Client: My target is a GRAM domain-containing protein from Nitrososphaerota: MISLKNGEKITKSFDAKSKLGNGILYITNLGIVFEAKMKGLILELPFTILRTFEAKKKNILLLSWDEPDKSQRFSLECKVEHAKAVENEIQLANQEFASKTSDF

My starting nanobody is: EVQLVESGGGLVQPGGSLRLSCAASGFTISDYPMSWVRQAPGKGLEWIGRILILGRTDYNPSLKSLVTISRDNSKNTLYLQMNSLRAEDTATYYCARLRIEGGIPEYWGQGTTVTVSS

Backbone model:
């Protein structure tokens, strides 16, 4: 399990596989974190840079994000058991983040 | 243009402490994961640790008790605090900006040299 920083809460976690390796996809109140267990790789996608999170198939979740100083969008496909359920959980966390940080 | 400039190296006695700085320009330091790496004379690169976008830190287990990585976003600067220094900590110290995906160093500084000697 990833170490938590102050104010960070894990709301859900799922086994996941990607080109970065096999690991765990964490949904937090601040964003999405993928930890590749055998490689020690951690990809953090704060909701501020996360752009899409879409179930492409039953077991494929597509994540995309913008890098702040680049004009191109990057993406990662994650194999997860129930991609639509993961998408829904990300949507809930993303909406909660937006409601607490928005100036609407 | 992305630039990283390390500073704060020099001569320190065994048992001493030192804080290194890495001033970033051309990007906001809190938008990217950052790392410290060192190279002792005649040796290969040794990873020290990293700080991720959301502030999570991760260290080489052999150095974990001796080092602390932090950043000051208002100064756009990354820090490496080193304590209880020994002769084997003599090295050139580099900071690097990592790619968000995969954590591979993308930009490097020129390094700052630390010499631990009595």
């Amino acid at each position: 399990m990833i170490s938590l920083k102050n104010g960070e809460k894990i709301t859900k976690s799922f086994d996941a596989k990607s080109k970065l390796g096999n690991g765990i996809l964490y949904i937090t109140n601040l964003g999405i974190v993928f930890e590749a267990k055998m490689k020690g790789l951690i990809l953090e996608l704060p909701f501020t840079i996360l752009r899409t999170f879409e179930a492409k198939k039953k077991n494929i979740l597509l994540l995309s994000w913008d890098e702040p100083d680049k004009s191109q969008r990057f993406s990662l496909e994650c194999k997860v058991e129930h991609a639509k359920a993961v998408e829904n959980e990300i949507q809930l966390a993303n909406q909660e983040f937006a409601s607490k940080t928005s100036d609407f | 243009e992305v630039q990283l400039v390390e500073s704060g190296g020099g001569l320190v006695q065994p048992g001493g402490s030192l804080r290194l700085s890495c001033a970033a320009s051309g990007f906001t330091i809190s938008d990217y994961p950052m790392s410290w790496v060192r190279q002792a004379p005649g040796k290969g690169l040794e990873w020290i640790g990293r700080i991720l976008i959301l502030g999570r830190t991760d260290y080489n287990p052999s150095l974990k008790s001796l080092v602390t990585i932090s950043r000051d976003n208002s100064k756009n600067t990354l820090y490496l605090q080193m304590n209880s220094l020994r002769a084997e900590d003599t090295a050139t110290y580099y900071c690097a900006r990592l790619r968000i995906e995969g954590g591979i160093p993308e930009y490097w500084g020129q390094g700052t040299t630390v010499t631990v000697s009595s």

Where do they meet?

Consultant: The binder's CDR2 lies against a target strand carrying I42, E44 and P46, while CDR1 and CDR3 reach the target's E67 to K70 loop. Numbering is sequential along each chain. Every structure and binding effect here is computed rather than measured.

Client: Each step is compared with the incumbent, the best design so far. Which way does L to D at position 52 shift affinity? The leucine rests on target I42 and E44.

Consultant: Downward; predicted affinity drops sharply, and no reliable pose emerges. Aspartate probably sacrifices nonpolar contact and repels target E44.

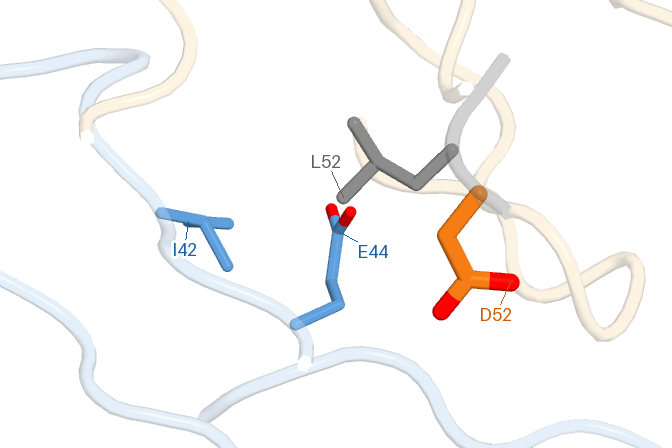
L to D at position 52, with the old side chain gray, the new one orange, and target I42 and E44 blue. Throughout, dashed lines are the polar contacts of just the one model drawn; only those that persist from model to model count as bonds in the text.

Client: Could G to N at position 26, Y to K at 32 and L to P at 54 weaken the interaction? Binder G26 has no steady contact, Y32 touches target P68 and hydrogen-bonds to D69, and binder L54 touches target K5, E44 and P46, with backbone bonds to the first two.

Consultant: Yes, it is predicted to weaken greatly, with no dependable pose. Proline lacks a backbone NH and may break a bond, but the substitutions aren't separated.

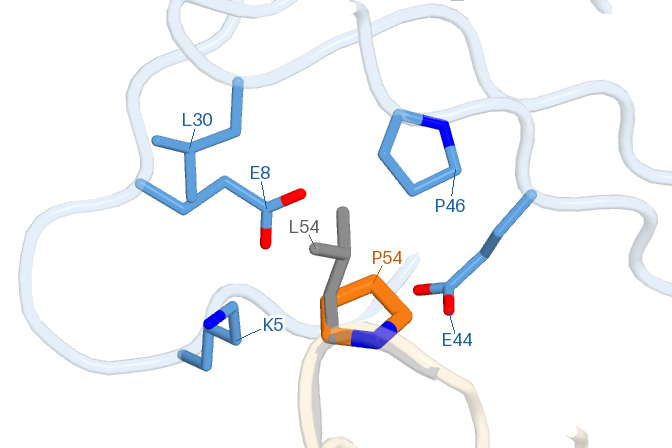
L to P at position 54, overlaid on the earlier pose near target K5, E44 and P46.

Client: Does I to R at position 53 improve complementarity? The isoleucine sits against target P46, and its backbone bonds to E44.

Consultant: No, modelled binding worsens severely, leaving no trustworthy pose. Target P46 probably suits a compact hydrophobic neighbour better than a long, charged one.

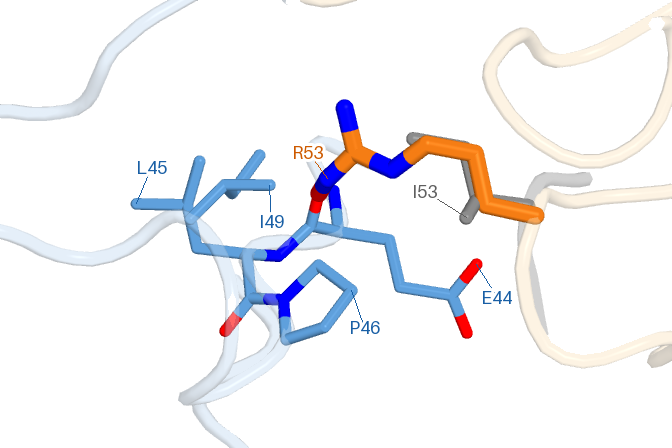
I to R at position 53, beside target E44, P46 and I49.

Client: Would ordering L to F at position 52, against target I42 and E44, give me a better binder?

Consultant: Yes, a better one is predicted, and it becomes the incumbent. Phenylalanine keeps both partners, perhaps covering them more fully. Target K5 loses its contacts with binder L54 and meets binder R56 instead.

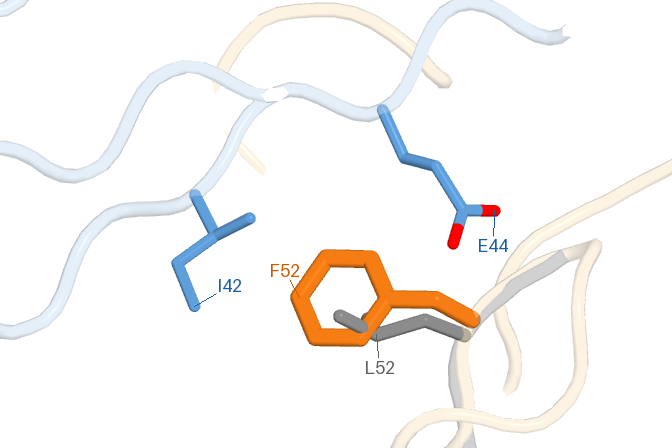
L to F at position 52, beside target I42 and E44.

Client: Which way does affinity move with Y to W at position 32, L to R at 54 and R to N at 97? Binder Y32 touches target P68 and D69, binder L54 now touches target L30, E44 and P46, and binder R97 forms a salt bridge with target D69.

Consultant: Steeply downward in the prediction, with no settled pose. Charging a hydrophobic contact or losing the bridge could each contribute.

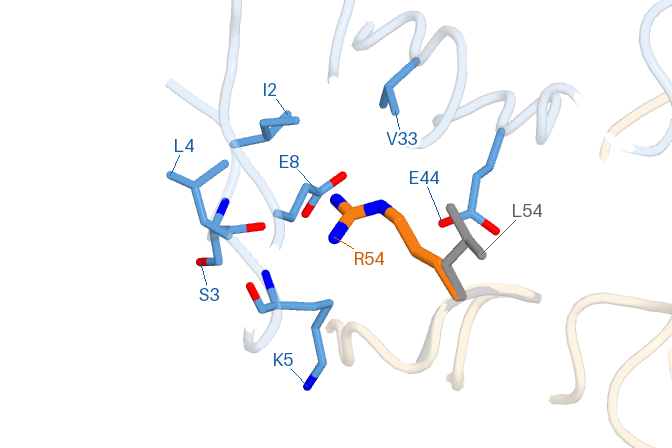
L to R at position 54, overlaid on the earlier pose near target K5, E8 and E44.

Client: Could D to K at position 31 and R to Y at 56 weaken binding? The aspartate touches target P68. The arginine bridges to target E8 and E44, touches K5 and bonds to S3's backbone.

Consultant: Yes, a large loss is expected, and no credible pose remains. I suspect the two lost salt bridges, though position 31 may matter too.

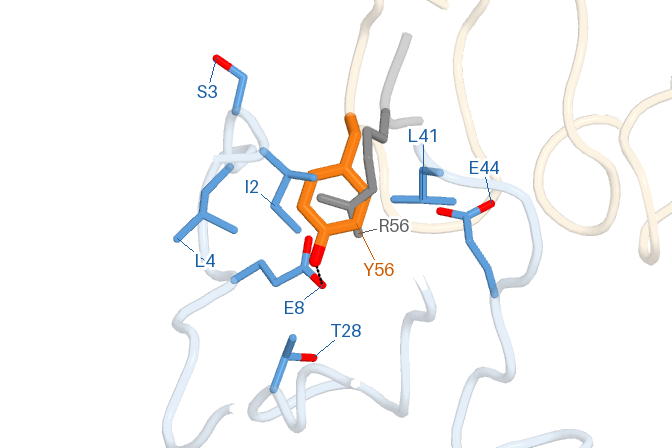
R to Y at position 56, near target S3, E8 and E44.

Client: Do F to S at position 52 and I to E at 53 improve the fit? The old pair covers target I42, E44 and P46.

Consultant: No, computed binding is far worse, without a reliable pose. Both remove hydrophobic surface, and glutamate may also repel target E44.

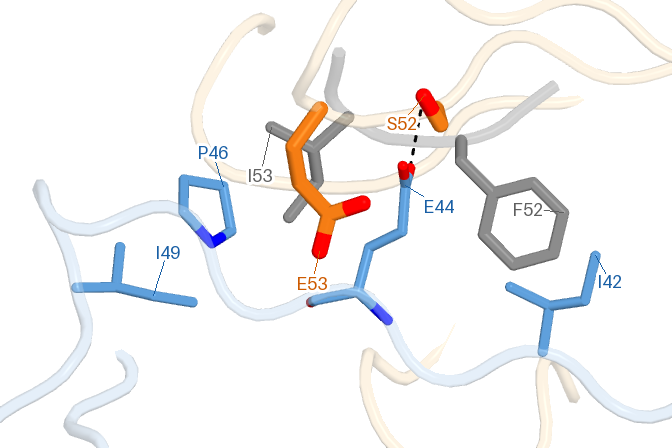
F to S at position 52 and I to E at 53, near target I42, E44 and P46.

Client: Would L to Y at position 54 with G to K at 103 be a better binder to order? The leucine lies on target L30, E44 and P46; the glycine has no stable partner.

Consultant: No, a much worse one is predicted, its placement uncertain. Tyrosine may be too bulky, or lysine may disturb CDR3.

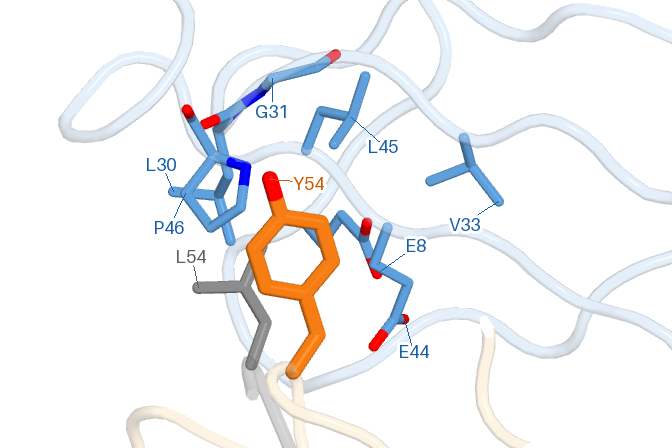
L to Y at position 54, near target L30, V33, E44 and P46.

Client: Where does affinity go if that same L to Y at position 54 comes with R to A at 97 and G to N at 102? The arginine pairs with target D69, and the glycine grazes target L20 and L41.

Consultant: Far downward, by prediction, again without a convincing pose. The shared tyrosine is a suspect, but so is the lost salt bridge.

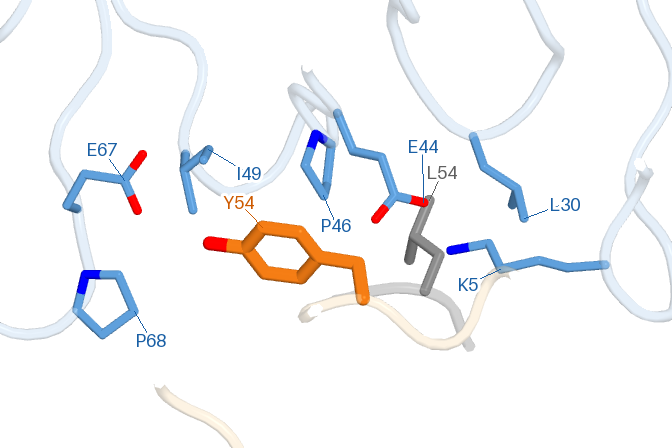
L to Y at position 54, near target K5, L30, E44 and P46.

Client: Could I to P at position 53, L to I at 54 and G to K at 55 weaken the interaction? The first two touch target P46 and bond through their backbones to E44; the glycine's backbone bonds to target K5.

Consultant: Yes, modelled binding weakens drastically, and no pose is dependable. Proline plausibly disrupts the backbone bonding, although its effect isn't isolated.

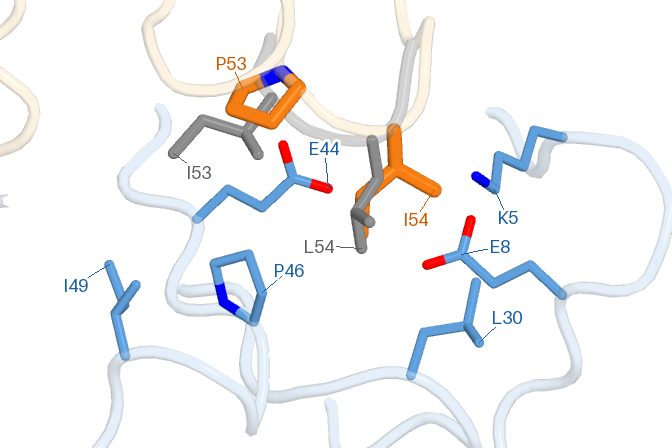
I to P at position 53 and L to I at 54, near target L30, E44 and P46.

Client: Does G to E at position 55 alone improve complementarity, given that backbone bond to target K5?

Consultant: No, predicted binding is about unchanged, so the incumbent stays. The bond survives, presumably because it needs no particular side chain, and added packing against target K5 brings no evident benefit.

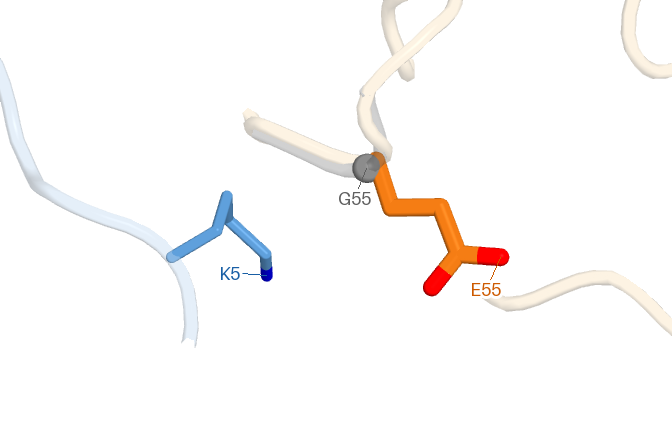
G to E at position 55, beside target K5.

Client: Would ordering R to E at position 99 with E to L at 101 get me a better binder? The arginine sits near target K70, a like charge. The glutamate bridges to target K19 and touches L20 and W65.

Consultant: Yes, it is expected to bind better and becomes the incumbent. Binder L101 nestles against target L20, L43 and W65, while binder E99 has no steady contact. Hydrophobic packing, reduced repulsion or both may outweigh losing the bridge and binder Y32's bond to the backbone of target D69.

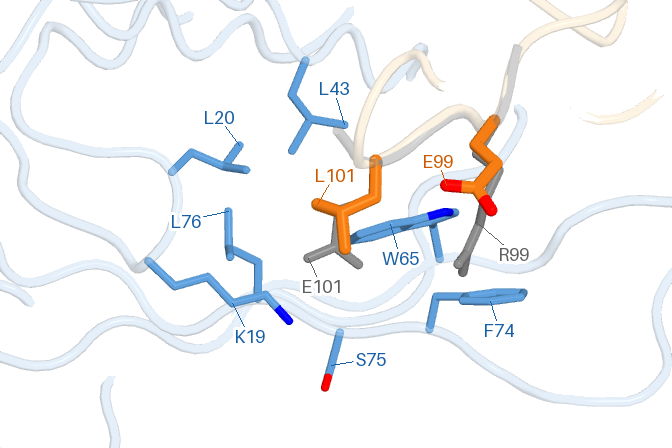
R to E at position 99 and E to L at 101, with target K19, L20, L43 and W65.

Client: Which way do E to P at position 99 and I to E at 104 shift affinity? Neither old residue consistently touches the target.

Consultant: Downward; predicted affinity drops. The replacements make no steady contact either, so contacts don't explain it. CDR3's shape might change.

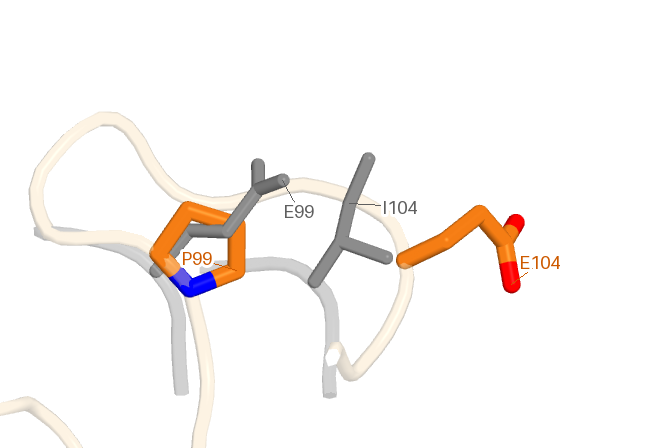
E to P at position 99 and I to E at 104, with no target residue close enough to draw.

Client: Could L to E at position 54, G to Y at 102 and E to Q at 106 weaken binding? The leucine contacts target L30, E44 and P46, the glycine brushes target L41, and the glutamate pairs with target K70.

Consultant: Yes, computed binding falls a long way, with no clear pose. An acid beside target E44 and a lost salt bridge are both plausible causes.

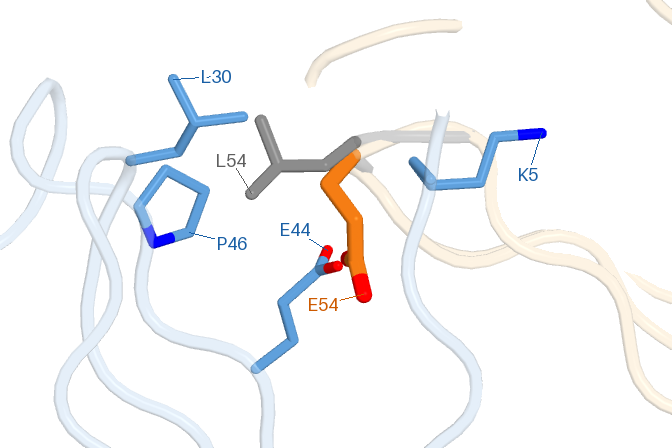
L to E at position 54, overlaid on the earlier pose near target L30, E44 and P46.

Client: Do Y to R at position 32 and R to K at 97 improve complementarity? The tyrosine lies along target E67, P68 and D69, bonding to D69. The arginine bridges to target D69, close to K70.

Consultant: No, modelled binding stays similar, and the incumbent remains. Binder R32 bridges to target E67 and D69 but approaches K70, while binder K97 keeps the bridge to target D69. Contacts also shift elsewhere, including binder F52 moving from target I42 to L41. The new charge pairing may simply offset lost packing.

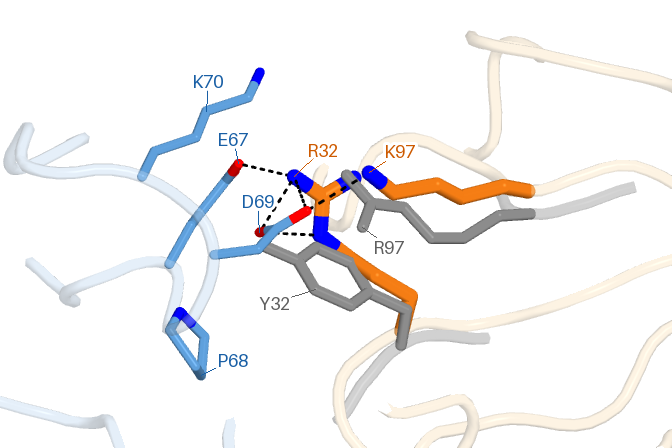
Y to R at position 32 and R to K at 97, beside target E67, P68, D69 and K70.

Client: Would I get a better binder with Y to W at position 32, G to T at 102 and G to N at 103? The tyrosine contacts target E67 through D69, binder G102 skims target L41, and binder G103 has no regular partner.

Consultant: Yes, predicted binding improves, making this the incumbent. Binder W32 gives up the hydrogen bond but spreads across target E67 through K70. Binder N103 touches target L41 and bonds to I42's backbone, while binder T102 still only skims target L41. Either new set of contacts could explain the gain, and tryptophan's earlier poor showing probably reflects its companions.

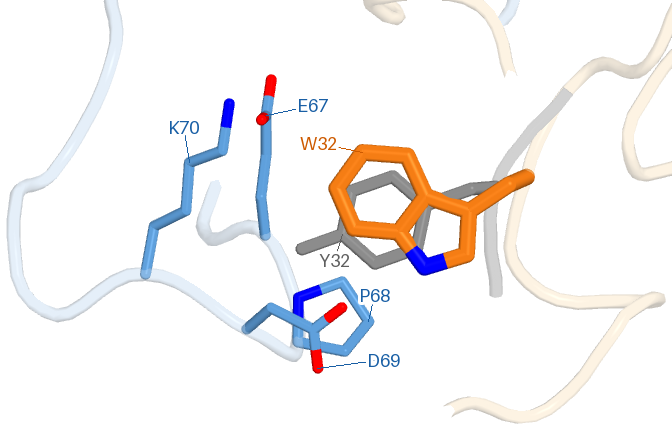
Y to W at position 32, beside target E67, P68, D69 and K70.

Client: Which design is best overall?

Consultant: That incumbent, predicted to bind far better than the start, with a confidently modelled interface: EVQLVESGGGLVQPGGSLRLSCAASGFTISDWPMSWVRQAPGKGLEWIGRIFILGRTDYNPSLKSLVTISRDNSKNTLYLQMNSLRAEDTATYYCARLEILTNIPEYWGQGTTVTVSS

It carries forward W32, F52, E99, L101, T102 and N103.

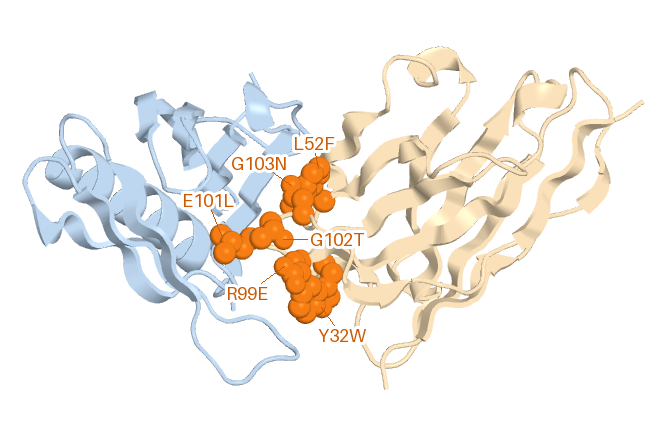
The final complex, with the target pale blue, the binder pale orange and side chains that differ from the start as orange spheres.

Client: What does this target want from a binder?

Consultant: The predictions favor a hydrophobic CDR2 against target I42, E44 and P46: phenylalanine at 52, isoleucine at 53 and leucine at 54, the latter two bonding through their backbones to target E44. Binder R56 adds a positive charge for target E8 and E44.

At the target's E67 to K70 loop, they favor a broad aromatic at binder position 32, a positive residue at 97 and an acid at 106. They also favor leucine at 101 against target L20, L43 and W65, and asparagine at 103 to reach the strand's backbone. Apart from positions 52 and 53, these preferences rest on combined substitutions.

They argue against charge at 52 through 54, proline at 53 or 54, and giving up the salt bridges at 56, 97 or 106. Every step replacing binder L54 fares far worse in prediction, though none changes it alone. Even CDR3 positions without target contacts deserve caution.